# Nanobody variants against an Anoplura glutaredoxin domain-containing protein

Target, a glutaredoxin domain-containing protein from Anoplura: MLDRWNDLYLFLSKCGAPARETLVLIVFCARHYATKSHMKAVAKRVFDILVKSDKVVIFSKSGCPQSQTAKSIFDDIKQKYTAIELDRREDGALLQTHLAMVTGSPLMPRIYIIGKCIGGTCELCELYRNGGLLRMLNQDV

Starting nanobody, numbered sequentially along the chain: QVQLQESGGGLVQAGGSLRLSCAASGSIISMDYTTWYRQAPGKQREWVATMNSDGDAAYASSVEGRFTLSRDNAKNTVYLQMNSLKPEDTAVYYCNLWEGDDLYWGQGTQVTVSS

Folding the sequences together gives this model.
Amino acid sequence: MLDRWNDLYLFLSKCGAPARETLVLIVFCARHYATKSHMKAVAKRVFDILVKSDKVVIFSKSGCPQSQTAKSIFDDIKQKYTAIELDRREDGALLQTHLAMVTGSPLMPRIYIIGKCIGGTCELCELYRNGGLLRMLNQDV
Amino acid sequence: QVQLQESGGGLVQAGGSLRLSCAASGSIISMDYTTWYRQAPGKQREWVATMNSDGDAAYASSVEGRFTLSRDNAKNTVYLQMNSLKPEDTAVYYCNLWEGDDLYWGQGTQVTVSS
Repeated sequence: MLDRWNDLYLFLSKCGAPARETLVLIVFCARHYATKSHMKAVAKRVFDILVKSDKVVIFSKSGCPQSQTAKSIFDDIKQKYTAIELDRREDGALLQTHLAMVTGSPLMPRIYIIGKCIGGTCELCELYRNGGLLRMLNQDV
Repeated sequence: QVQLQESGGGLVQAGGSLRLSCAASGSIISMDYTTWYRQAPGKQREWVATMNSDGDAAYASSVEGRFTLSRDNAKNTVYLQMNSLKPEDTAVYYCNLWEGDDLYWGQGTQVTVSS
């Protein structure tokens, strides 16, 4: 989970507020400013940027065996990919929540090829087995 | 366990409306994610819309502004109101439900939009 309180506390401390009043202000601002709706909008914007950041984008967690299998398939065919390790990001929980909403699945990994979600490791393995993966990656042929 | 039943599909003219229902029965606690997908013949299944346990909803860009999710908690039913329907909305619509770590699928309901 992203620790918003520490980030907000550091910001408000730099504005010169006393520590006690800074903590009270942080709690109040979080209730008014960092609403559930606002945090979702930020997560959506970050997600849209990440999905477009590479031809192959894998949303994963660093210790997930299914995610490692997916990465190995791309390694085998020497396809460059960007892995977004949600457990190593401060906004990881927000991104994971957004990802579940827009894919309908809370499972990891979620794999994007040219901005399109193909699903997870099972779907990737099927594409790899039937030759569809290489065709998808070479769509300009 | 949990069983899902979709209903509300049918034939409608372009510009018309339909309301799909995804009714859940059984051991329902939270309905963590209720999702509509659609699949046209010969095409891959496409995500349409998702509602979480808090009632928040997200929509695919192709349907945003035309489709609306709602939920009746007393009936454990999620509705998909489809307005301003287009021929490209023609597909079998499936709902699924994540209840905790378990995934349940409905059988699908046909929506046909004639021009």

All structures and effects on binding described here came from computation, not from experiment.

## CDR1 and CDR2 near the target's Met101

The first candidate, Y33F, was predicted to destabilize the complex greatly relative to the starting nanobody, which remained the incumbent. Tyr33, in CDR1, had rested against the target's helical residues Ala100 and Met101, whereas the phenylalanine variant could not be placed reliably on the target. The replacement removed only a hydroxyl group, and that group had no identified hydrogen bond, so the contacts did not explain the size of the loss.

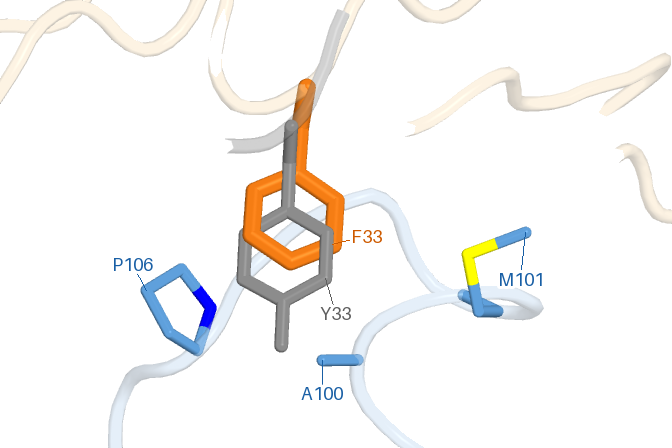
Y33F beside target Ala100, Met101 and Pro106, with the old side chain in gray, the new one in orange and target residues in blue. Each close-up shows one of several predicted models, with close polar atoms joined by dashes; the discussion ignores those that don't recur across predictions.

Combining Y33F with the CDR2 replacements D54W and A57K also gave a large predicted destabilization. Asp54 had made no persistent contact, and Ala57 had only grazed the target's Met101. No dependable binding mode emerged. Because Y33F had done as much alone, little could be learned about the other two replacements.

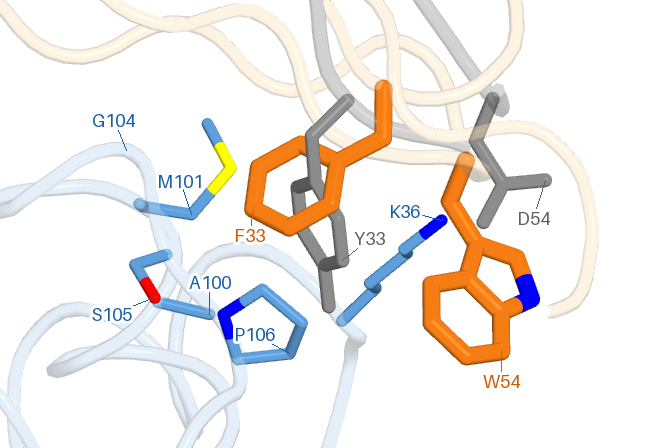
Y33F and D54W overlaid on the earlier pose, near target Lys36, Ala100, Met101 and Pro106.

Together, Y33W, N52D and A57T were predicted to stabilize the complex, and this candidate became the incumbent. Trp33 kept the tyrosine's contacts with Ala100 and Met101, and its larger ring also reached the target's Thr97 and Pro106. In CDR2, Asp52 lay against Met101 as the asparagine had, while its negative charge added a salt bridge to the target's Lys40. Thr57, like the alanine, only brushed Met101.

Two unchanged binder residues also gained contacts: Asp54 paired with Lys40, and framework Tyr37 formed a hydrogen bond to the backbone of the target's Gly104. Broader aromatic coverage and better charge complementarity were both plausible sources of the gain, but this candidate could not separate them.

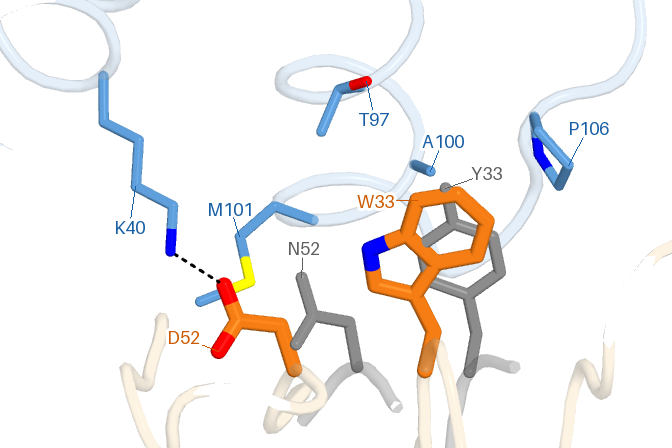
Y33W and N52D with target Lys40, Thr97, Ala100, Met101 and Pro106.

The reversion T57A left the predicted stability of the complex essentially unchanged, and the incumbent kept its threonine. Either side chain made only glancing contact with the target's Met101. The preceding gain was therefore likely to have come from Trp33, Asp52 or the two together.

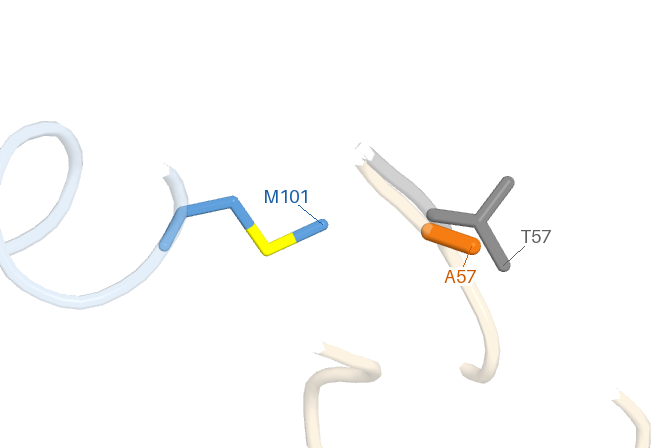
T57A next to target Met101.

With I29S, in CDR1, the complex was predicted to be destabilized, and Ile29 was retained. Neither isoleucine nor serine touched the target consistently, so the contacts offered no explanation. The larger hydrophobic side chain may have helped to shape the loop that carried Trp33.

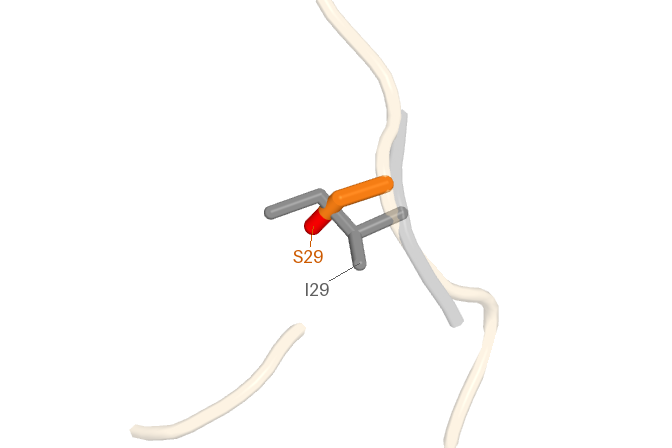
I29S, with the old binder overlaid on the new pose and no target residue near enough to show.

## The CDR2 loop and its flanks

A large destabilization was predicted for D54N. In the incumbent, Asp54 lay against the target's Lys36, formed salt bridges with both Lys36 and Lys40, and shared a backbone hydrogen bond with the target's Arg4. The asparagine variant had no well-defined position on the target. Since asparagine is nearly the same size as aspartate but neutral, the result suggested that the two lysines called for a negative charge here.

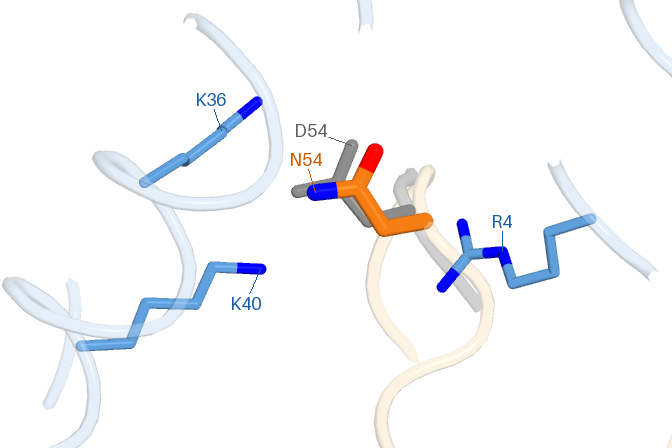
D54N overlaid on the earlier pose, with target Arg4, Lys36 and Lys40.

The next candidate carried A58P and was predicted to destabilize the complex severely. The methyl group of Ala58 had sat against the target's Met101, and with proline the model no longer settled on a trustworthy arrangement. Proline restricts the backbone and lacks an amide hydrogen, so it may have distorted the strand leaving CDR2, or its ring may have crowded the methionine.

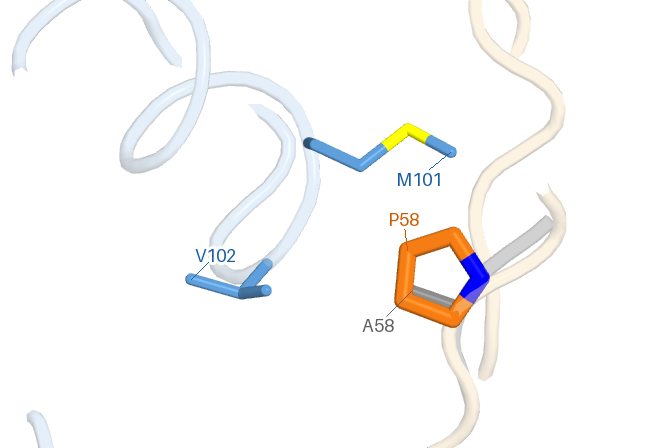
A58P overlaid on the earlier pose, beside target Met101 and Val102.

T50I, T57R and the CDR3 replacement N96G, made together, were predicted to destabilize the complex substantially. Thr50, in CDR2, had both touched the target's Met101 and hydrogen-bonded to its backbone. Ile50 made nonpolar contact with Ala100, Met101 and Gly104 but lost that bond. Arg57 still only skimmed Met101, and Gly96 gave up the asparagine's faint contact with Gly104.

Neighboring binder residues were affected too. Thr35 lost contact with Gly104, Tyr37 lost its hydrogen bond to the backbone of the target's Thr103, and framework Trp47 traded its contact with Val102 for one with Gly104. The extra packing at position 50 apparently did not offset these losses, although no single replacement could be blamed from this candidate alone.

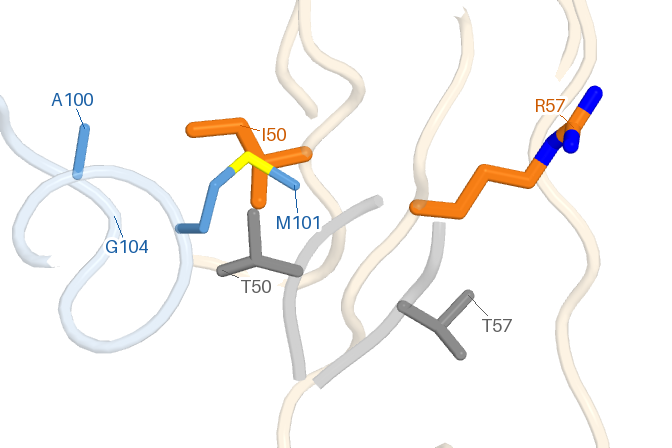
T50I and T57R with target Ala100, Met101 and Gly104.

## Residues facing the target's Met101–Leu107 segment

In CDR3, W98I was predicted to cause a major destabilization of the complex. Trp98 had lain across the target's loop residues Pro106 and Leu107 and hydrogen-bonded to the backbone of Gly104. With isoleucine, the binder's placement became uncertain. Isoleucine is hydrophobic but has neither the broad face nor the NH donor of an indole, so hydrophobicity alone seemed insufficient at this loop.

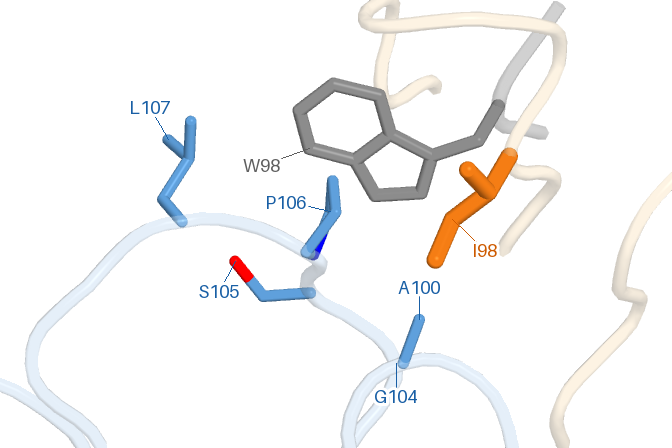
W98I with target Gly104, Ser105, Pro106 and Leu107.

Tested alone, T50I was predicted to destabilize the complex sharply. No reliable pose was found once Thr50, with its hydrogen bond to the backbone of the target's Met101, was gone. This replacement was thus sufficient for a large loss without T57R or N96G. Both residues are beta-branched, which pointed to the missing hydroxyl, the added bulk or both.

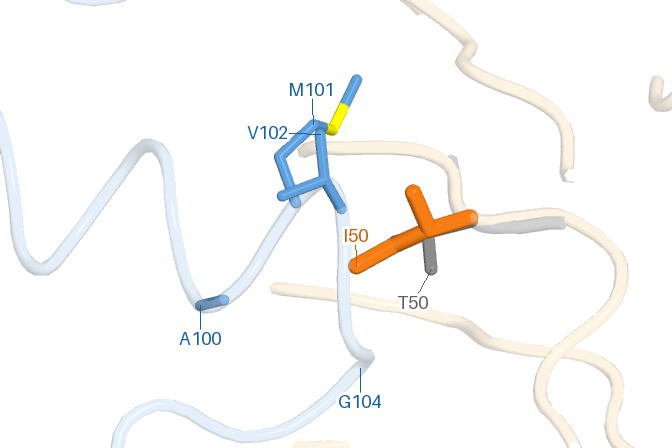
T50I overlaid on the earlier pose, with target Ala100, Met101, Val102 and Gly104.

A candidate bearing T35I, D54E and W98D was also predicted to destabilize the complex greatly, and it yielded no credible bound structure. T35I enlarged a small CDR1 side chain that had abutted the target's Gly104. D54E kept the charge facing Lys36 and Lys40 but lengthened its reach. W98D put a carboxylate where the indole had covered Pro106 and Leu107. Given the W98I result, losing the tryptophan may have been enough, leaving the other two replacements unresolved.

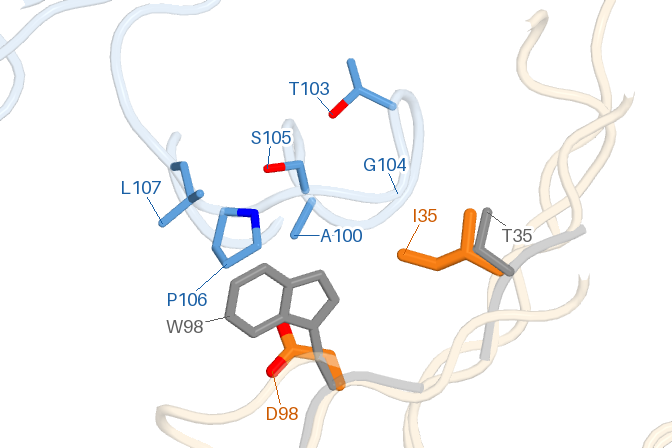
W98D and T35I overlaid on the earlier pose, near target Thr103, Gly104, Pro106 and Leu107.

For T35E, D52N and N96L in combination, the prediction was a much destabilized complex. The nanobody adopted a different pose, in which Glu35 formed a salt bridge with the target's Lys61 and a hydrogen bond with its Gln96, replacing the threonine's contact with Gly104. Asn52 lay against Pro106, without the aspartate's contacts to Lys40 and Met101. Leu96 had no lasting contact, whereas the binder's Asn96 had grazed Gly104. The new polar interactions belonged to a less favorable arrangement overall, and the shift could not be assigned to one replacement.

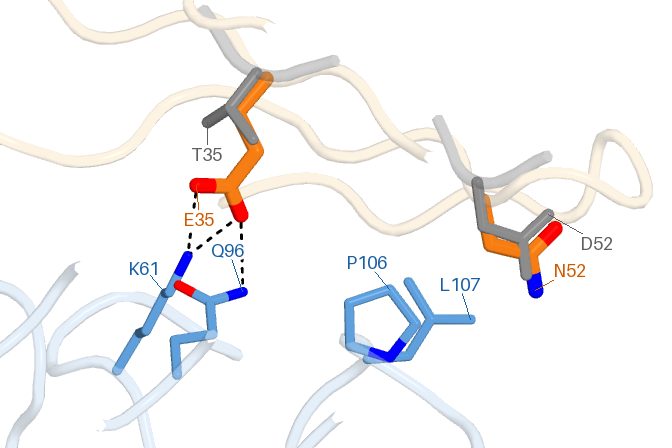
D52N and T35E, with the old binder overlaid on the new pose, near target Lys61, Gln96, Pro106 and Leu107.

## Side chains of CDR2 and CDR3

The single replacement D56S was predicted to destabilize the complex markedly. Asp56 had formed a salt bridge with the target's Lys40, and the serine variant could not be positioned with confidence. Serine is polar but shorter and uncharged. Although Asp52 and Asp54 were still present, they apparently could not compensate, suggesting that the three carboxylates were not redundant.

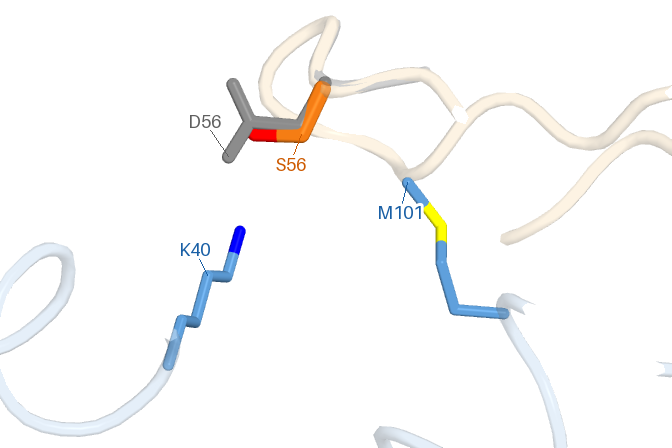
D56S overlaid on the earlier pose, with target Lys40 and Met101.

Heavy destabilization was likewise predicted when T50V, D52G and A58R were combined. All three original residues had touched the target's Met101, and the variant's binding mode was unresolved. Valine kept threonine's shape but lacked its hydroxyl, glycine removed a salt-bridge partner of Lys40, and arginine put a long, positive side chain in place of a methyl group. Each was a plausible cause, and their effects could not be separated.

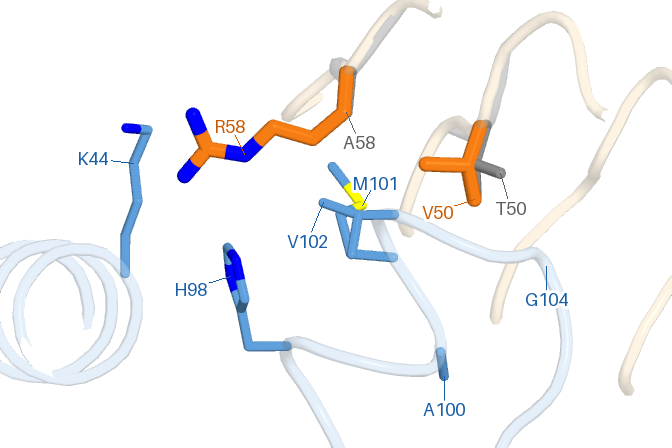
T50V and A58R overlaid on the earlier pose, near target Lys44, His98, Met101 and Val102.

L103Q, in CDR3, was predicted to stabilize the complex and was carried forward in the new incumbent. Neither the binder's Leu103 nor the glutamine made sustained contact with the target, so the contacts did not account for the gain. An indirect effect on the loop bearing Trp98 was possible.

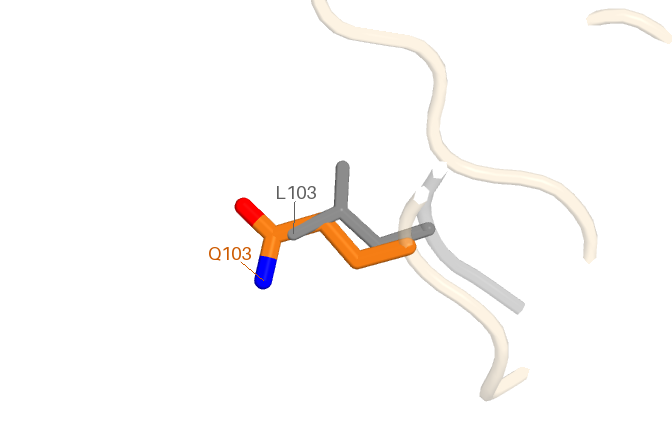
L103Q, with no target residue near enough to show.

With A58Y, the model predicted strong destabilization of the complex, and Ala58 was kept. The alanine's contact with the target's Met101 gave way to an uncertain pose. Proline, arginine (in combination) and tyrosine had all fared poorly here, consistent with little room beyond a methyl group.

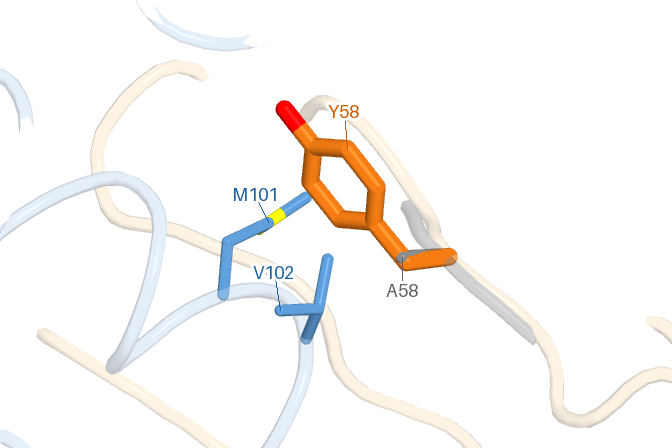
A58Y overlaid on the earlier pose, beside target Met101 and Val102.

## The resulting complex

The best design carried Y33W, N52D, A57T and L103Q. Its interface was modelled with confidence, and its complex was predicted to be far more stable than that of the starting nanobody.

Final nanobody: QVQLQESGGGLVQAGGSLRLSCAASGSIISMDWTTWYRQAPGKQREWVATMDSDGDTAYASSVEGRFTLSRDNAKNTVYLQMNSLKPEDTAVYYCNLWEGDDQYWGQGTQVTVSS

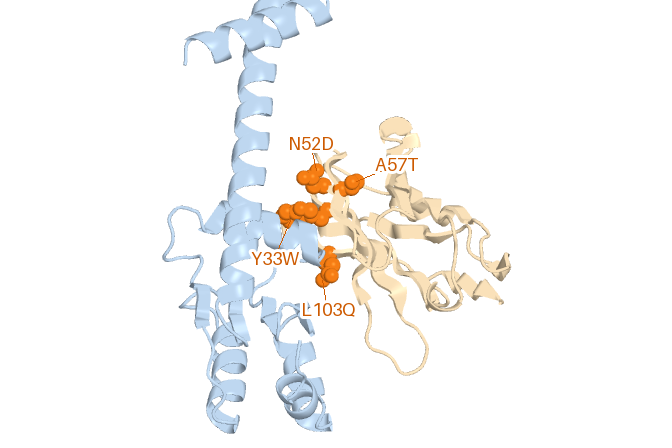
The whole final complex, with the target in pale blue, the binder in pale orange and side chains that differ from the start as orange spheres.

## What the target wants from a binder

The predictions favored an acidic CDR2 opposite the target's helical lysines. Binder Asp52, Asp54 and Asp56 all paired with Lys40, and Asp54 also engaged Lys36. Neutralizing position 54 or 56 alone was strongly disfavored, while the evidence for Asp52 came only from combined replacements.

Around the target's Pro106, the predictions favored large aromatic side chains. Binder Trp33 covered Thr97, Ala100 and Pro106, while Trp98 covered Pro106 and Leu107 and bonded to the Gly104 backbone. Phenylalanine at 33 and isoleucine at 98 were poor substitutes.

Between these sites, the preference was for compact side chains and hydrogen bonds to the target's backbone. Binder Thr50 bonded to Met101, Ala58 fitted beside it, and Thr35 met Gly104. Framework Tyr37 bonded to Thr103 and Gly104, and Trp47 rested on Val102 and Thr103, though neither was varied. The changes to avoid were isoleucine at 50 and proline or bulky residues at 58. Position 57 accepted alanine or threonine equally, and away from the contacts the predictions favored Ile29 and Gln103 in the binder, for reasons that remained unclear.